# A helical minibinder against steroid delta-isomerase

The site on this bacterial steroid delta-isomerase mixes aromatic and aliphatic side chains with lysines and a glutamate. A binder has to cover nonpolar surface without burying unpaired charges. All structures and binding effects here were computed, not measured.

Target sequence: MPTHDQMVAAVHGYVNAFANNDPAAVAALFAPDATVEDPIGSPQHKGHDAILAFYTESMKTGAKLTLEGPIRTAGDYAAFAFSVSLAFKDTARIDVIDTFRFNEDGKVVEMRAYFGPNNMQGM

Starting 63-residue minibinder: MSSYPIWDLIIAIINLIEKKKGGFFDNDDELEKEFRELLKDVKDPEDRRRAMNIFRDIREAYQ

Co-folded model of the target and the binder:
């Protein structure tokens, strides 16, 4: 069972990986057959290679994440809100909520990112 | 063919501009032609407007 502290550490690891421009550090948070749906409603990225490729491409934007409010946990889920800045536009801001579901080993098995066009400002 | 999610569109635009810097395009006219081809898959007028603004912004940032 993942503990609250383990799940919080994974969220900080995710945020820090973007700060360090380190897509391999993001991919390392995930179980081998995990899925990423980002944003919700888009095709899923499944498995290590697809997830690594997705975050490698995403980090080309220069995205940096700032946590907004507390990291929430319940059972084997974490949910956290954050804003995204982008390197190509100083005024750009995306407001996102992510959820992580964890397995017993504390690896993420499912990631979903919640944002749409109405959550994008300054673009 | 269909809508591009806006995030995928941003990534596609960055990749086009990187190709220009790598010498894949002879001039800015070829870059703009490739961008117009990308826009053909974007049916929503709001998404097309955002894509054009993003294209301009990325070009300015990477010039």
């Amino acid at each position: 069972m993942p503990t609250h502290d383990q799940m919080v550490a994974a969220v900080h690891g995710y945020v820090n990986a973007f700060a360090n421009n380190d897509p391999a550090a993001v991919a390392a948070l995930f179980a081998p057959d995990a899925t990423v749906e980002d944003p919700i409603g888009s095709p899923q990225h499944k498995g290590h290679d697809a997830i690594l490729a997705f975050y490698t491409e995403s980090m080309k934007t220069g995205a940096k994440l700032t946590l907004e409010g507390p990291i929430r946990t319940a059972g084997d889920y974490a949910a956290f809100a954050f804003s995204v800045s982008l390197a190509f536009k100083d005024t750009a801001r995306i407001d996102v909520i992510d959820t992580f579901r964890f397995n017993e080993d504390g690896k993420v098995v499912e990631m979903r990112a919640y944002f749409g066009p109405n959550n994008m400002q300054g673009m | 063919m269909s809508s591009y999610p806006i995030w995928d569109l941003i990534i596609a635009i960055i990749n086009l501009i990187e190709k220009k810097k790598g010498g894949f395009f002879d001039n800015d006219d070829e870059l703009e032609k490739e961008f117009r081809e990308l826009l053909k898959d974007v049916k929503d007028p709001e998404d097309r407007r955002r894509a054009m603004n993003i294209f301009r912004d990325i070009r300015e940032a990477y010039q």

Each variant was made from the working design, the best up to that point, and compared with it. Residues belong to the binder unless marked as the target's.

## Helices 1 and 3 around target F88

P5→A, I54→T and A61→I were evaluated together, and the predicted effect on binding was unfavorable. I54 had lain against target F88 and M123, and A61 against F88, while P5 had no lasting contact. The variant could not be placed reliably, leaving lost hydrophobic surface at 54 or crowding at 61 as conjectures.

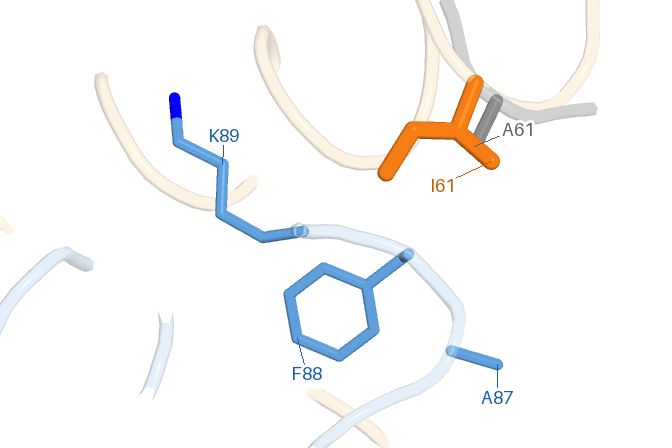
A61→I overlaid on the earlier pose near target A87, F88 and K89, with the old side chain gray, the new one orange and target residues blue. Each close-up shows one of several predicted models, with close polar atoms joined by dashes; the description keeps to bonds found in a majority of the models.

For S3→A with D8→N, the computed verdict was favorable. Neither position held a persistent contact before or after, but Y62 now rested on target F88. The benefit may have been indirect, and both substitutions entered the working design.

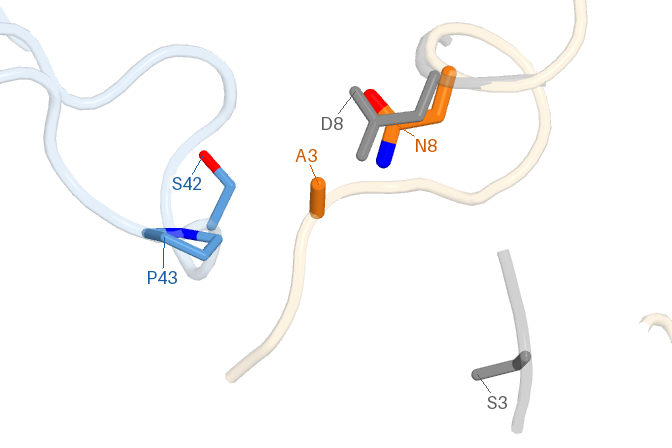
S3→A and D8→N near target S42 and P43, with the old binder overlaid on the new pose.

In predicted binding, the S2→N, K43→P, Y62→A variant was impaired. S2 had only grazed the target and K43 had no regular partner, whereas Y62 had covered target F88 and hydrogen-bonded to the backbone of target K60. No dependable pose emerged. Alanine can do neither of tyrosine's jobs, though the loop substitutions may also have mattered.

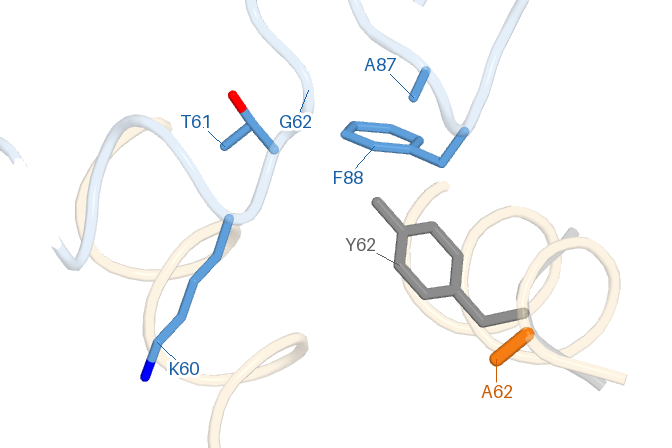
Y62→A beside target K60, T61 and F88.

In silico, affinity with I14→V and D29→E was on par with the working design, and neither was kept. Valine still reached target K60 and T61, and position 29 stayed unengaged. The pose shifted, exchanging contacts: W7, for instance, left target S58 and met target F115.

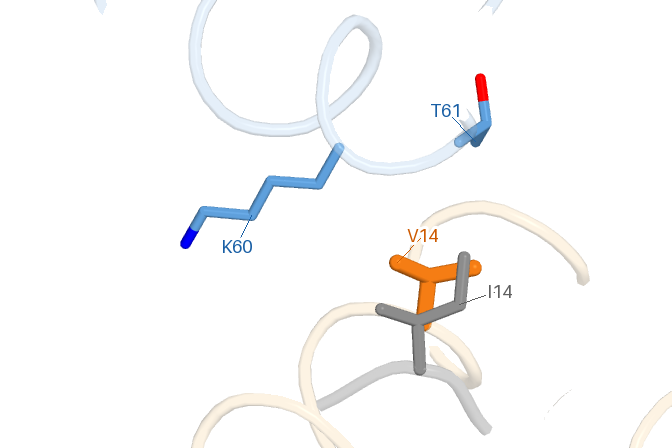
I14→V beside target K60 and T61.

Y4→I with I10→E likely made a much looser binder. Y4 had leaned on target P39 and I10 on target F88, and the new complex could not be modelled with confidence. Burying a carboxylate against a phenyl ring is costly, a plausible cause that could not be separated from the loss of tyrosine.

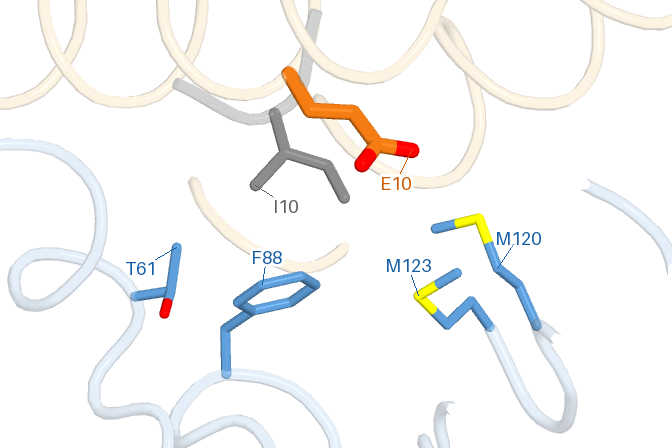
I10→E overlaid on the earlier pose near target T61, F88, M120 and M123.

With W7→G and D57→V, predicted association was strongly disfavored. W7 had nestled among target S58, T61, L86 and I94, and D57 had formed a salt bridge with target K89. The variant's placement was uncertain. Glycine removes the indole and tends to destabilize helices, while valine cannot pair with a charge, so either could have hurt.

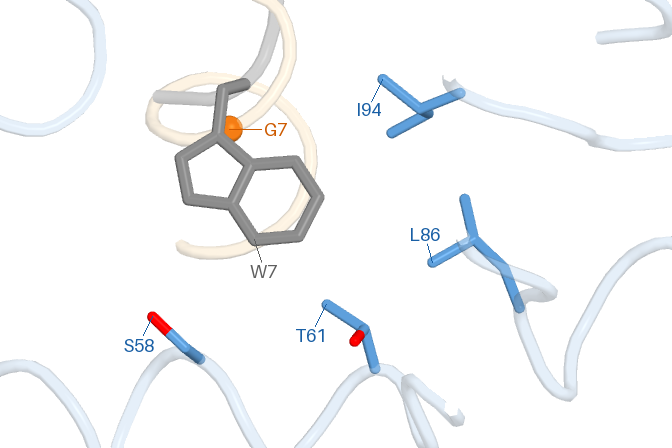
W7→G overlaid on the earlier pose among target S58, T61, L86 and I94.

## Along the interface from target M120 to K60

P5→E and I6→L were evaluated together, and the prediction was strongly favorable. L6 kept isoleucine's contact with target M120 but gave up target P117, which A3 picked up. R50 and Y62 gained hydrogen bonds to the backbones of target M120 and T61, respectively. E5 found no lasting partner, so the pair may have helped by reseating helix 1. Both were carried forward.

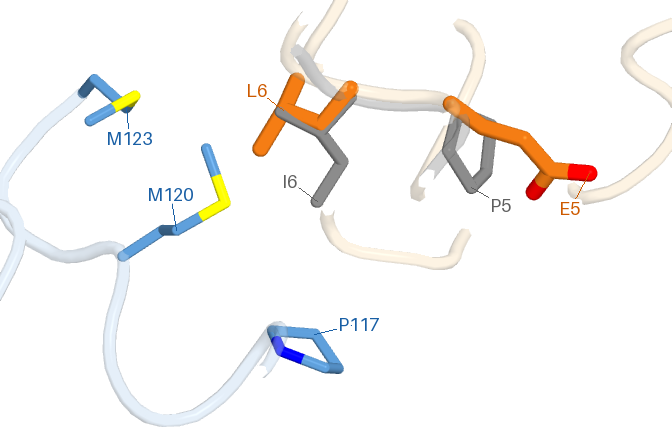
I6→L and P5→E near target P117, M120 and M123.

For I14→V, I17→V and G22→A, the modelled verdict was favorable. V14 retained target K60 but not T61, E18 lost its salt bridge to that lysine, and positions 17 and 22 made no regular contact. These changes did not explain the gain. All three joined the working design.

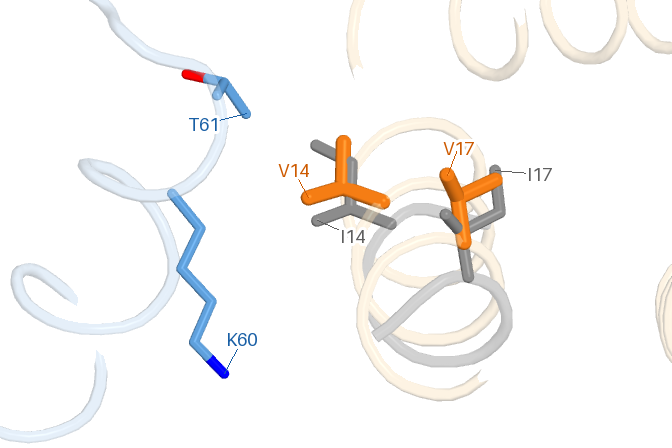
I14→V and I17→V with target K60 and T61.

In computed binding, the N15→H, I54→M, D57→I variant was severely impaired. Histidine lost N15's hydrogen bonds to target E57 and K60, M54 let go of target F88, and I57 touched target K89 without a charge to pair with it. R50's backbone bond also disappeared. E18 regained its salt bridge, apparently too little compensation.

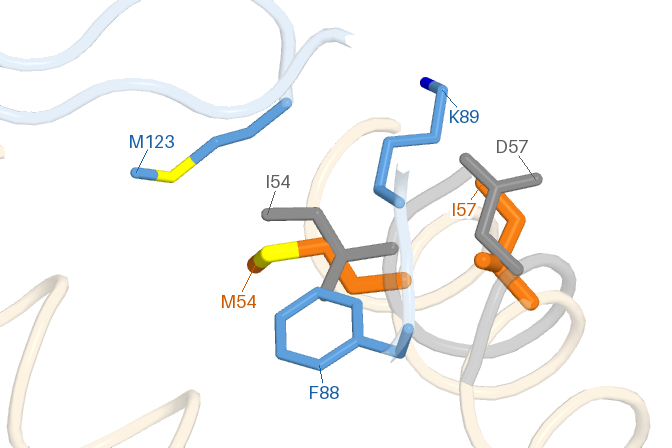
D57→I and I54→M near target F88, K89 and M123.

In silico, affinity with W7→L, I10→V and I58→M fell far below the working design's. V10 and M58 still met target F88, but L7 lost tryptophan's contacts with target S58, T61, L86 and I94 and only brushed other residues. Leucine's inability to fill the indole's space was the likeliest cause, though it was not tested alone.

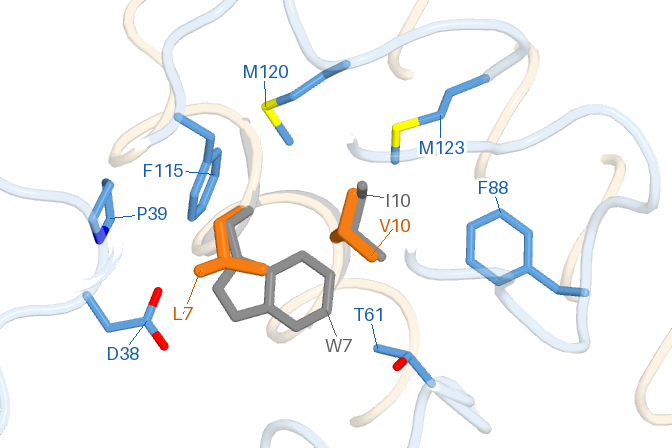
W7→L and I10→V with target D38, P39, F88, F115 and M120.

## The target's F115–P117 patch and the charged flanks

A3→I, E18→K and D57→E likely loosened binding greatly. A3 had fitted against target F115, G116 and P117, E18 had skimmed target K60, and D57 had paired with target K89. No trustworthy pose resulted. Crowding at 3, repulsion between lysines and an overlong acid at 57 were all possible.

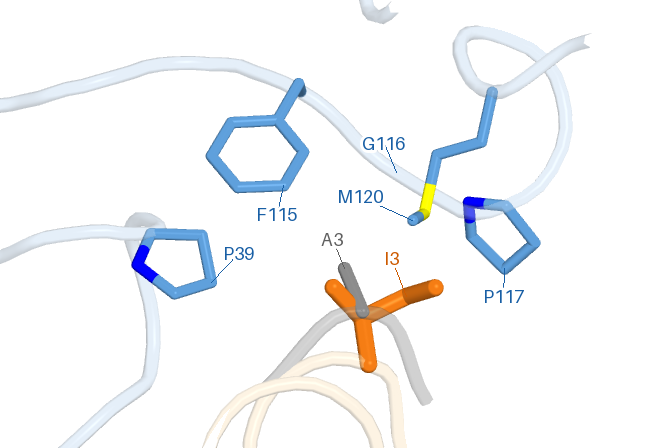
A3→I overlaid on the earlier pose near target F115, G116 and P117.

For the binder carrying A3→Q and A61→Y, modelled association was disfavored. Q3 added target P39 and M120 and a hydrogen bond to the backbone of target F115, while Y61 added target A87. However, D57 slipped off target F88 and Y62 lost its bond to target T61. The larger side chains may have gained local contacts at the expense of overall fit.

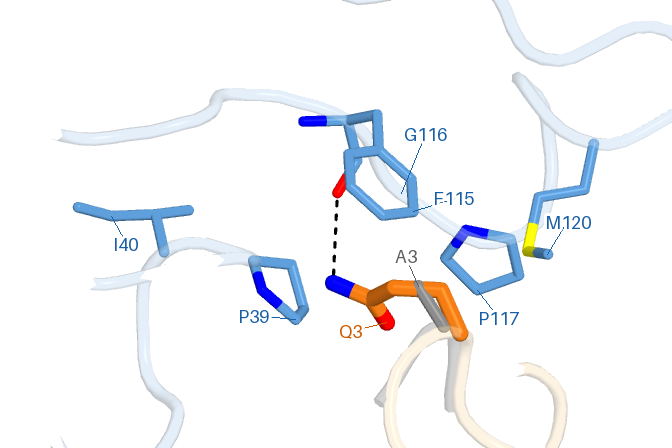
A3→Q among target P39, F115, G116, P117 and M120.

I10→V, V14→A and N15→D were assessed together, and the computed call was unfavorable. The smaller residues at 10 and 14 kept their partners and added target T61. D15 formed a salt bridge with target K60 but sat close to the like charge of target E57. Neutral asparagine, which had hydrogen-bonded to both, probably suited this mixed pair better.

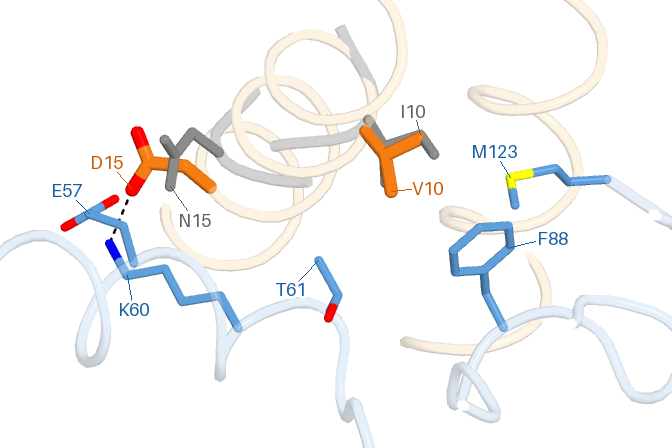
I10→V and N15→D with target E57, K60, T61 and F88.

For L6→V, R50→L and I58→W, the predicted verdict was strongly unfavorable. V6 still touched target M120, but L50 could not replace arginine's hydrogen bond to that residue's backbone. W58 added target L86, K89 and M123, while I10, I54 and D57 all lost target F88, suggesting that the indole displaced its neighbors.

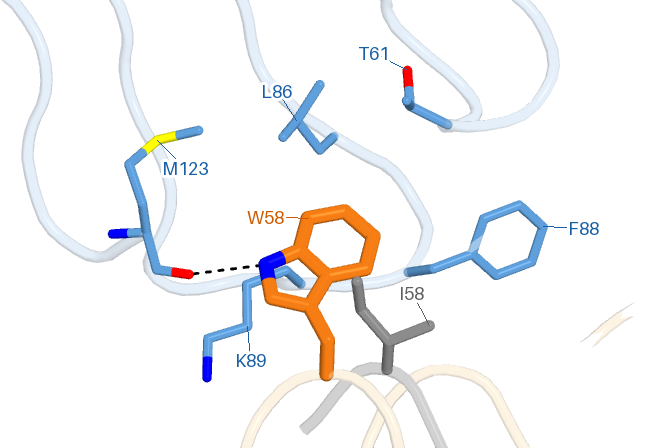
I58→W among target L86, F88, K89 and M123.

In modelled binding, the A3→M, N15→R, E18→S variant was heavily impaired. M3 spread onto target P39 and M120, R15 traded hydrogen bonds with target E57 and K60 for a salt bridge to E57, and S18 made no regular contact. W7 lost target I94 and R50 its backbone bond, consistent with a less snug seating.

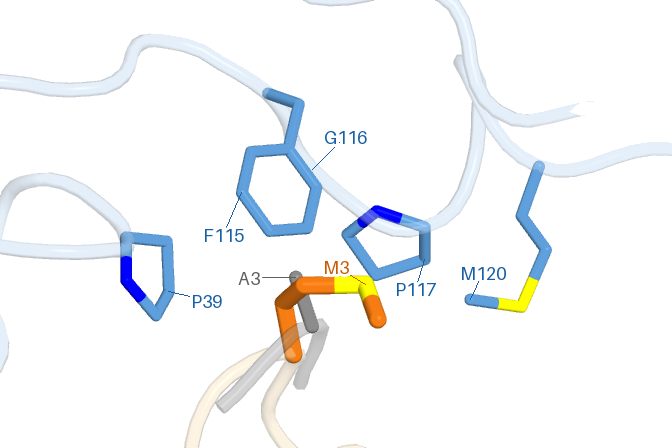
A3→M among target P39, F115, G116, P117 and M120.

## The binder's N-terminus and the surroundings of I54

In silico, affinity declined sharply with M1→Y and I54→Y. Either residue at position 1 only grazed target P117. Y54 met target M123 instead of F88, while D57 also left that ring and R50 lost its backbone bond. Tyrosine was probably too bulky for the place isoleucine had occupied.

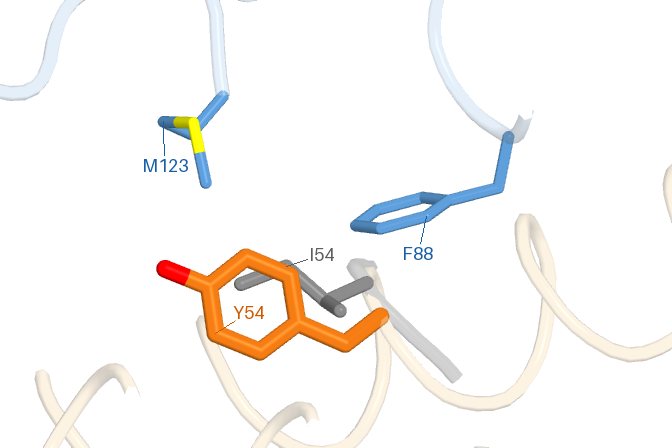
I54→Y beside target F88 and M123.

A3→E, Y4→F and L6→R likely produced a far looser binder. E3 gained target P39 as F4 lost it, R6 stayed against target M120, and R50's backbone bond was absent. Placing charges on this largely nonpolar surface may have carried a desolvation cost that no salt bridge with the target repaid.

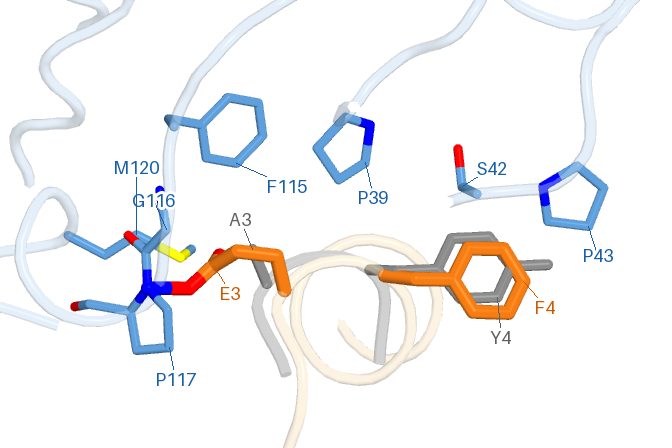
A3→E and Y4→F with target P39, S42, P43, F115 and P117.

With R36→N and R49→K, predicted association was on par with the working design, which was left unchanged. Neither position engaged the target consistently before or after, which fitted the neutral result.

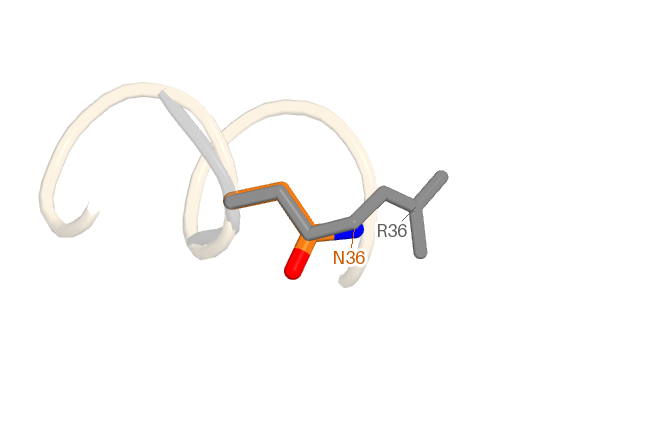
R36→N, with no target residue near enough to draw.

A3→V, Y4→F and I54→M were evaluated together, and the prediction was strongly unfavorable. V3 added target P39 and M120, F4 lost target P39, and M54 left target F88, keeping only a faint touch on target M123. W7 lost target I94 and R50 its backbone bond. Extra bulk at 3 and poorer shape at 54 were plausible contributors.

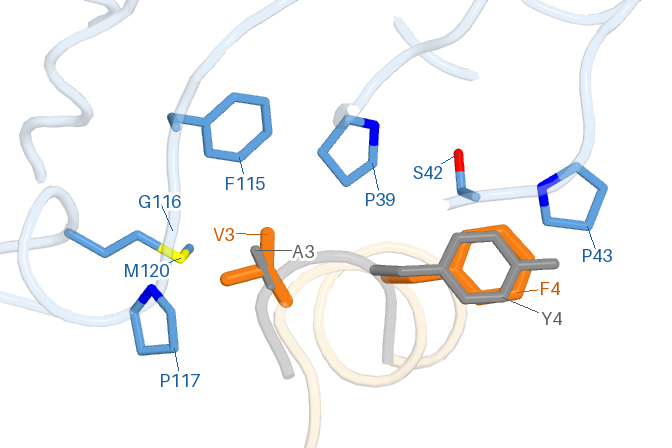
A3→V and Y4→F with target P39, S42, P43, F115 and M120.

## The whole interface

The best design carried S3→A, P5→E, I6→L, D8→N, I14→V, I17→V and G22→A. It was predicted to bind far better than the start, with a confidently modelled interface.

Final sequence: MSAYELWNLIIAIVNLVEKKKAGFFDNDDELEKEFRELLKDVKDPEDRRRAMNIFRDIREAYQ

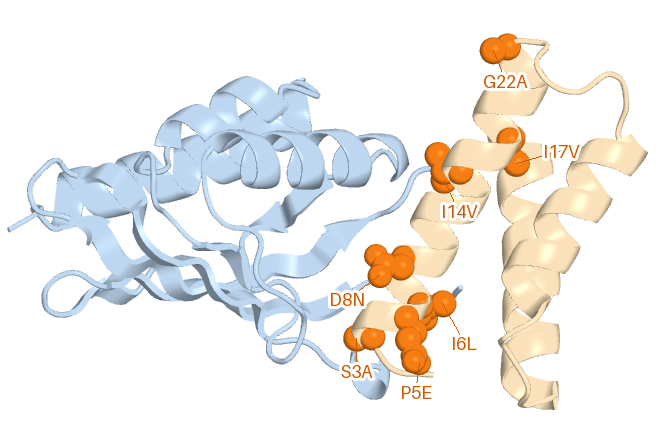
The final complex, with the target pale blue, the binder pale orange and side chains that differ from the start as orange spheres.

On helix 1, the predictions favor a large aromatic, W7, against target S58, T61, L86 and I94. They also favor small A3 on the target's F115–P117 patch, Y4 beside target P39, and L6 on target M120. Around target F88 they favor aliphatic I10, I54 and I58, small A61 and aromatic Y62. The preferred polar contacts are a neutral amide at 15 between target E57 and K60, aspartate at 57 for target K89, and hydrogen bonds from R50 and Y62 to the target backbone.

The predictions argue against enlarging position 3, shrinking W7, replacing I54, crowding target F88 or setting charges on the nonpolar patches. Because substitutions came in groups, these preferences remain inferences. Several variants gained local contacts yet fared worse, so a new contact is best judged by what it costs the rest of the interface.